Editing a nanobody against the putative mRNA interferase YoeB

The target is the putative mRNA interferase YoeB from Algoriphagus.

Target sequence: MIFELFFTEKALKGIDRIKKSGNRKLLVKLEKLLDELEEHPYSGTGKPELLKNNYAGLWSRRLNLEHRLIYSIDAQKVTVTLISANGHYTESSR

Starting nanobody, numbered sequentially along the chain: QVQLVESGGGLVQVGGSLRLSCVVSGSTISTYTMGWYRQAPGKRREMVADIWFGGIIDYAGSVKGRFTISRDNAKKTSYLQMNNVKPEDTGVYYCRLTRLLDYWGQGTQVTVSS

The structures here are computed, and every effect on binding comes from a calculation on the interface rather than from a measurement.

Design 1. The nanobody takes two edits in CDR3, R to T at position 99 and L to Y at position 101. Predicted affinity falls sharply. In the parent sequence, R99 forms salt bridges with the target's E31, D35 and E38, while L101 rests on the target's L27 and V28. Threonine is short and uncharged, and tyrosine is larger and more polar than leucine. The variant has no reliable pose, and the blame can't be divided between the edits.

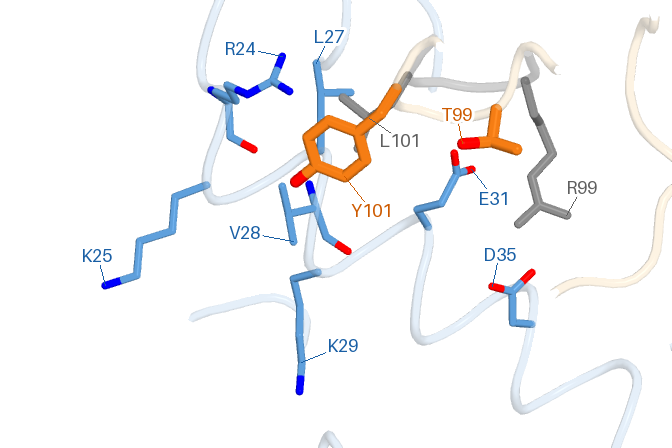
R to T at position 99 and L to Y at position 101, overlaid on the parent's pose near target L27, V28, E31 and D35, with old side chains gray, new ones orange and target residues blue. In every panel, a dashed line is a polar contact in that particular model; the description keeps to bonds found in a majority of the models.

Design 2. With S to G at position 30 in CDR1 and R to Q at position 99, the modelled interface deteriorates badly. The parent's S30 hydrogen bonds to target E38, which a glycine side chain cannot do. Glutamine can donate hydrogen bonds but has no charge to offer the acidic helix face around R99. That seems a likely cost, though the edits come together and no dependable pose emerges.

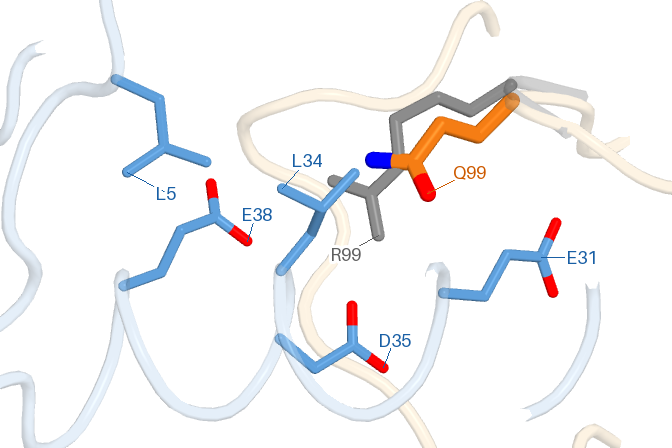
R to Q at position 99, with target E31, L34, D35 and E38.

Design 3. Y to D at position 32, together with R to K at position 99, gives a much poorer predicted binder. The nanobody's Y32 in CDR1 lies against target E31 and hydrogen bonds to D35. Aspartate removes the ring and would bring a negative charge close to those acids, while lysine keeps the positive charge at 99 in a different shape. Either could matter, and the complex is too uncertain to show new contacts.

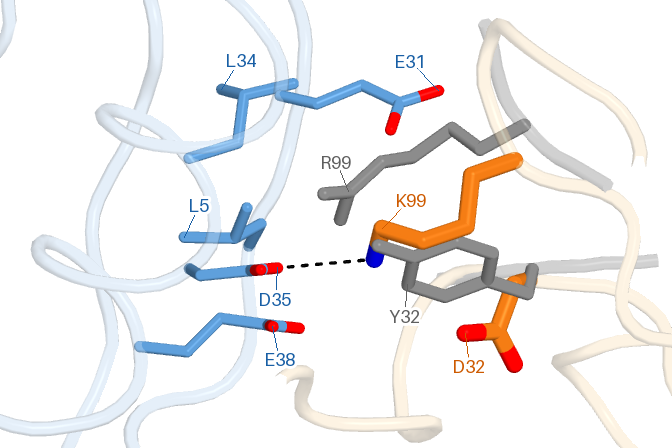
R to K at position 99 and Y to D at position 32, with target E31, L34, D35 and E38.

Design 4. The only edit is L to I at position 101, and predicted affinity falls. Besides touching target L27 and V28, L101 hydrogen bonds through its backbone to target E31. Isoleucine is just as greasy but branches closer to the main chain, which could disturb either the packing or that bond. Without a trustworthy pose, this remains an inference.

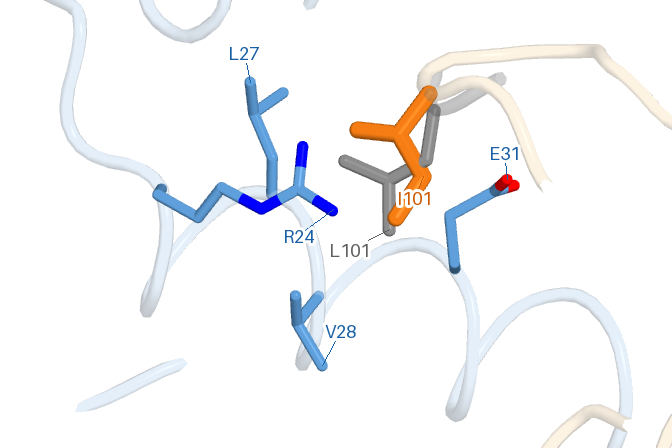
L to I at position 101, with target R24, L27, V28 and E31.

Design 5. Here S to G at position 30 comes alone, and the modelled interface improves. The serine's hydrogen bond to target E38 goes, and glycine only grazes that residue, but the nanobody's T28 gains a hydrogen bond to target D35. Perhaps CDR1 settles a little differently against the helix. The result also points to the glutamine as the trouble in design 2. This becomes the parent sequence.

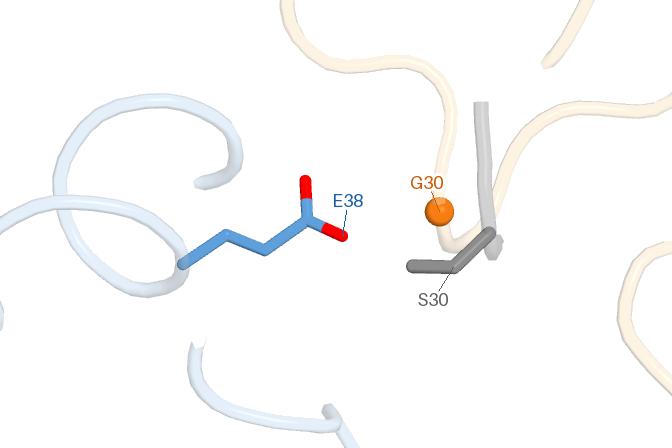
S to G at position 30, beside target E38.

Design 6. R to K at position 99, with nothing else changed, makes a far poorer predicted binder. Along with its salt bridges, R99 hydrogen bonds to the backbone of target E31 and packs against E31 and L34. Arginine's broad guanidinium group can serve several partners at once, whereas lysine ends in a compact amine. No convincing pose is found, and charge alone appears insufficient here.

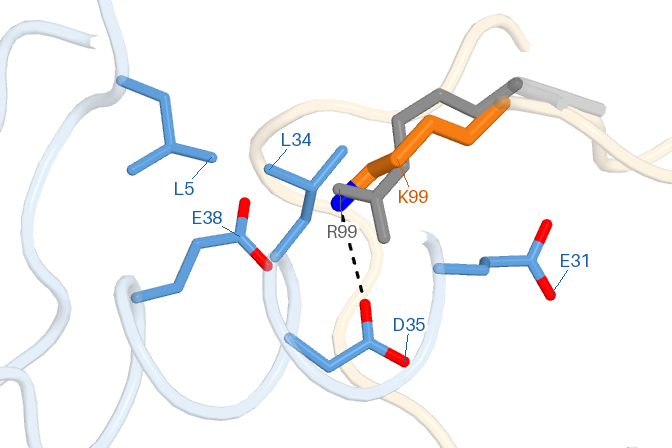
R to K at position 99, with target E31, L34, D35 and E38.

Design 7. After R to S at position 99, predicted affinity falls steeply. Serine has neither the charge to pair with target E31, D35 and E38 nor the length to lie along L34. The model cannot place this variant with confidence, which fits the idea that arginine anchors CDR3 on the helix.

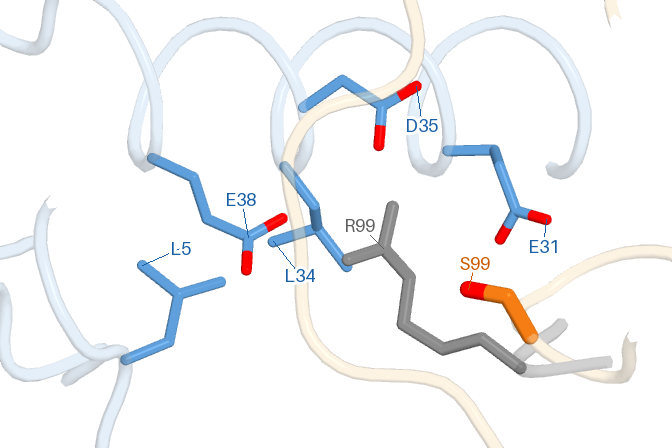
R to S at position 99, overlaid on the parent's pose near target E31, L34, D35 and E38.

Design 8. The edit is G to N at position 30, and the modelled interface deteriorates. Asparagine, like glycine, makes only glancing contact with target E38. The losses are at the nanobody's T28, which gives up its hydrogen bond to target D35 and its packing against E38. In this sequence, the added side chain seems to shift the loop without earning a useful contact, so G30 stays.

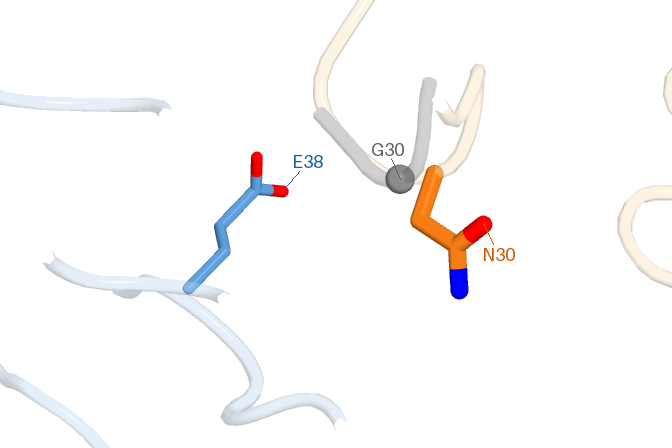
G to N at position 30, beside target E38.

Design 9. T to E at position 28 is paired with R to Y at position 99, and predicted affinity falls a long way. The parent's T28 hydrogen bonds to target D35 and E38 and packs against them and E39, so glutamate would put a negative charge among acids. Tyrosine at 99 offers bulk but cannot form salt bridges. Both edits look unsuitable chemically, but there is no credible pose and their effects can't be separated.

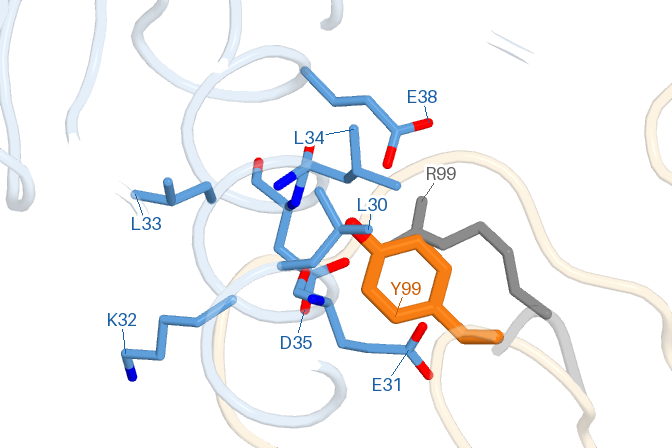
R to Y at position 99, overlaid on the parent's pose near target E31, L34, D35 and E38.

Design 10. T to S at position 31, in CDR1, yields a better predicted binder. Both residues touch L5 on a target strand and hydrogen bond to target E38 through side chain and backbone. Serine keeps the hydroxyl and sheds a methyl group, which may ease the fit, but the unchanged contacts don't explain the gain. S31 joins G30 in the parent sequence.

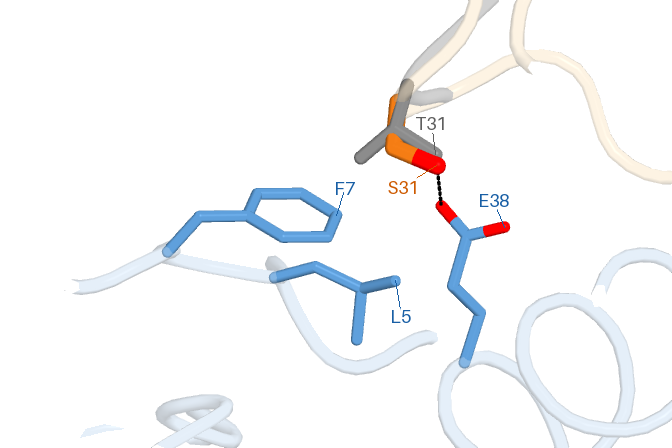
T to S at position 31, with target L5, F7 and E38.

Design 11. G to S at position 30 comes with R to K at position 99, and the modelled interface deteriorates greatly. This time there is a pose to inspect. K99 keeps the salt bridges to target D35 and E38 and the packing on E31 and L34, but loses both the salt bridge to E31 and the hydrogen bond to its backbone. S30 just brushes target I2. Elsewhere in the nanobody, T28 loses its bond to D35 and its packing on D35 and E38, while Y103 gains packing on E31. The pose suggests why lysine is an incomplete substitute, though the serine may share the cost.

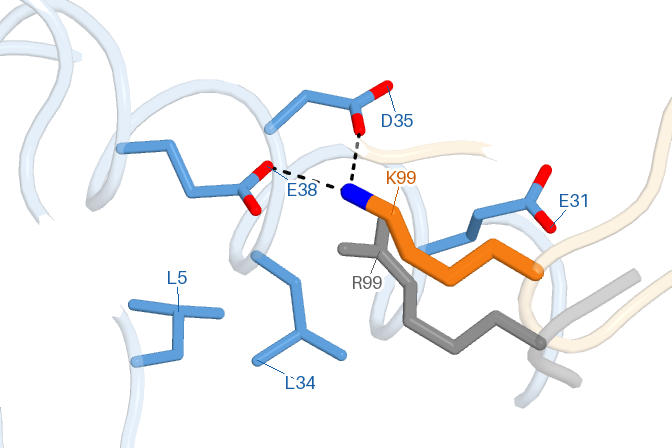
R to K at position 99, with target E31, L34, D35 and E38.

Design 12. With F to S at position 53 in CDR2 and D to E at position 102 in CDR3, predicted affinity rises. Neither position makes a lasting contact with the target, before or after. The visible change is that the nanobody's L100 now packs against target L34, a good hydrophobic match. An indirect adjustment of the loops is plausible, but neither edit can be credited alone. Both pass into the parent sequence.

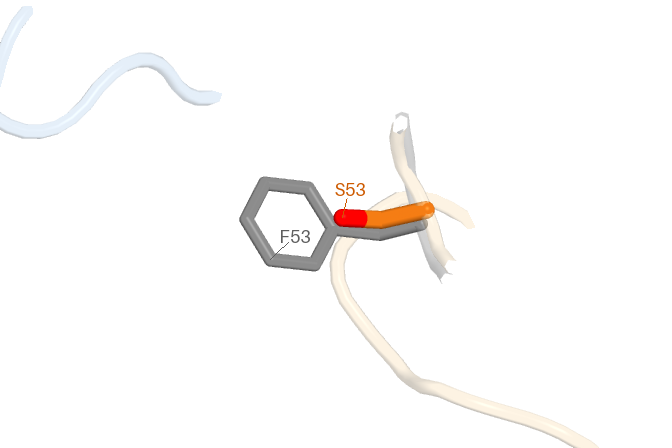
F to S at position 53, with no target residue near enough to be drawn.

Design 13. The edits are I to V at position 29 and G to N at position 30, and the result is a better predicted binder. Position 29 stays out of steady contact, while N30 packs against I2 in a target loop, where glycine had only skimmed E38. The nanobody's S31 loses contact with target L5, and its L100 with target L27. Asparagine was unfavorable in design 8, so its value seems to depend on context, whether that is the smaller neighbor at 29 or the edits adopted in between. V29 and N30 are both carried forward.

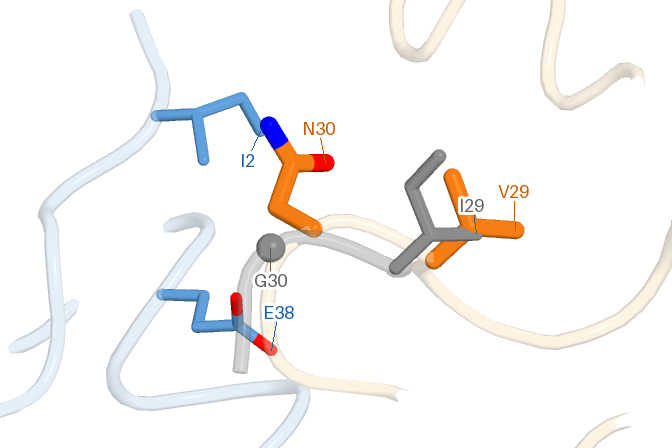
G to N at position 30 and I to V at position 29, with target I2 and E38.

Design 14. R to W at position 99 is the sole edit, and predicted affinity falls heavily. Tryptophan could in principle cover target L34, but its rigid, neutral ring cannot replace arginine's salt bridges with E31, D35 and E38. No reliable pose results, so size appears no more sufficient than charge alone.

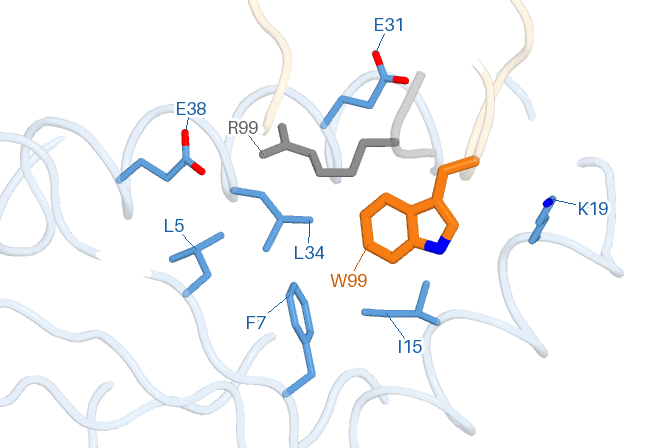
R to W at position 99, with target L5, F7, E31, L34 and E38.

Design 15. Combining R to S at position 99 with L to K at position 101 produces a much poorer predicted binder. Serine again removes the charge facing the acids, and lysine puts a charge where leucine met the hydrophobic target residues L27 and V28. The placement of the nanobody is uncertain. Since the serine was already very damaging alone in design 7, this says little about the lysine.

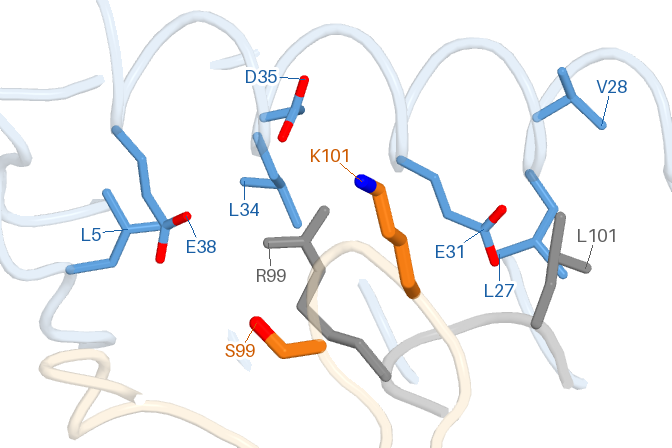
R to S at position 99 and L to K at position 101, with target L27, V28, E31, D35 and E38.

Design 16. On changing L to G at position 101, the modelled interface deteriorates severely. Glycine has no side chain to cover target L27 and V28, and its flexibility may loosen the backbone that hydrogen bonds to E31. There is no dependable pose to confirm this. Taken with design 4, it suggests that both the bulk and the shape of leucine matter.

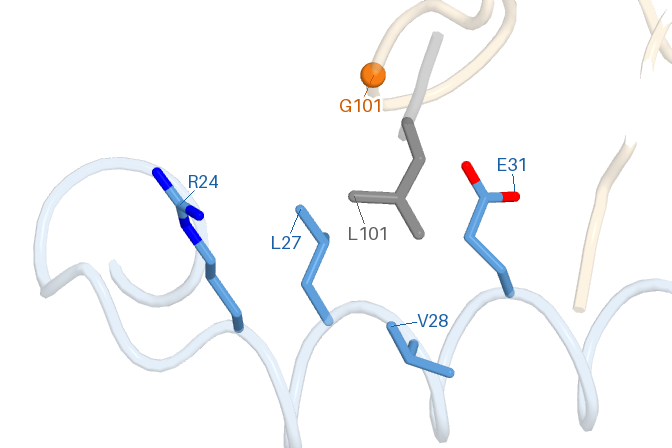
L to G at position 101, with target R24, L27, V28 and E31.

Design 17. L to K at position 100, in CDR3, makes predicted affinity fall sharply. The parent's L100 packs against target L30, E31 and L34 and hydrogen bonds to E31 through its backbone. A positive charge might seem attractive near a glutamate, but this side chain sits against leucines, where burying an amine is probably costly. The variant finds no convincing pose, and L100 stays.

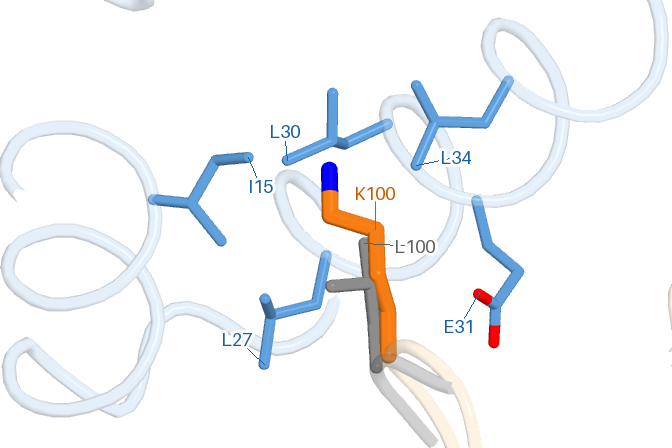
L to K at position 100, overlaid on the parent's pose near target L27, L30, E31 and L34.

The best overall is design 13, a far better predicted binder than the starting nanobody, with a confidently modelled interface. It differs from the start by V29, N30, S31, S53 and E102.

Final sequence: QVQLVESGGGLVQVGGSLRLSCVVSGSTVNSYTMGWYRQAPGKRREMVADIWSGGIIDYAGSVKGRFTISRDNAKKTSYLQMNNVKPEDTGVYYCRLTRLLEYWGQGTQVTVSS

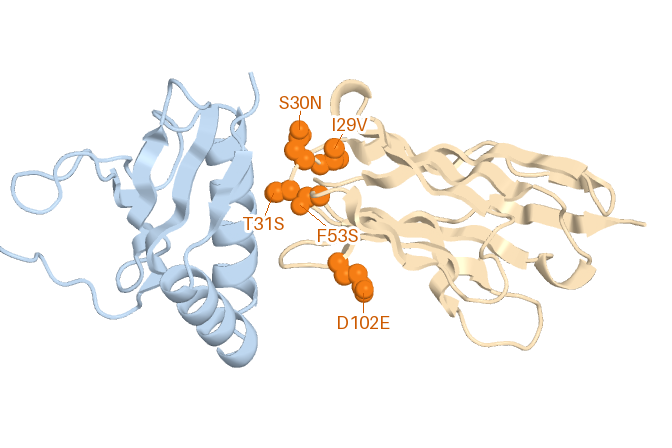
The whole final complex, with the target pale blue, the nanobody pale orange and the side chains that differ from the start as orange spheres.

For this target, the predictions favor a binder that matches both the acidic and the hydrophobic parts of the helix running from L27 to E39. Above all they favor arginine at nanobody position 99, reaching target E31, D35 and E38 while lying against L34. Every design that replaces it fares far worse, even with lysine. Next to it, they favor leucine at 100 against target L30 and L34, and leucine at 101 against target L27 and V28. The backbone at both positions hydrogen bonds to target E31, as does the nanobody's Y103.

In CDR1, the favored design presents neutral hydrogen bond donors to the target's acids: T28 to D35 and E38, S31 to E38, and Y32 to D35. Serine is preferred to threonine at 31. Position 30 depends on its surroundings, with glycine favored in the starting loop and asparagine, touching target I2, in the final one alongside V29. S53 and E102 are supported only as a pair, with no steady target contact of their own.

The predictions argue against replacing R99, putting lysine at 100, or swapping L101 for glycine or even isoleucine. Acidic residues at 28 and 32 also look unwise on chemical grounds, although each appears only together with an edit at 99.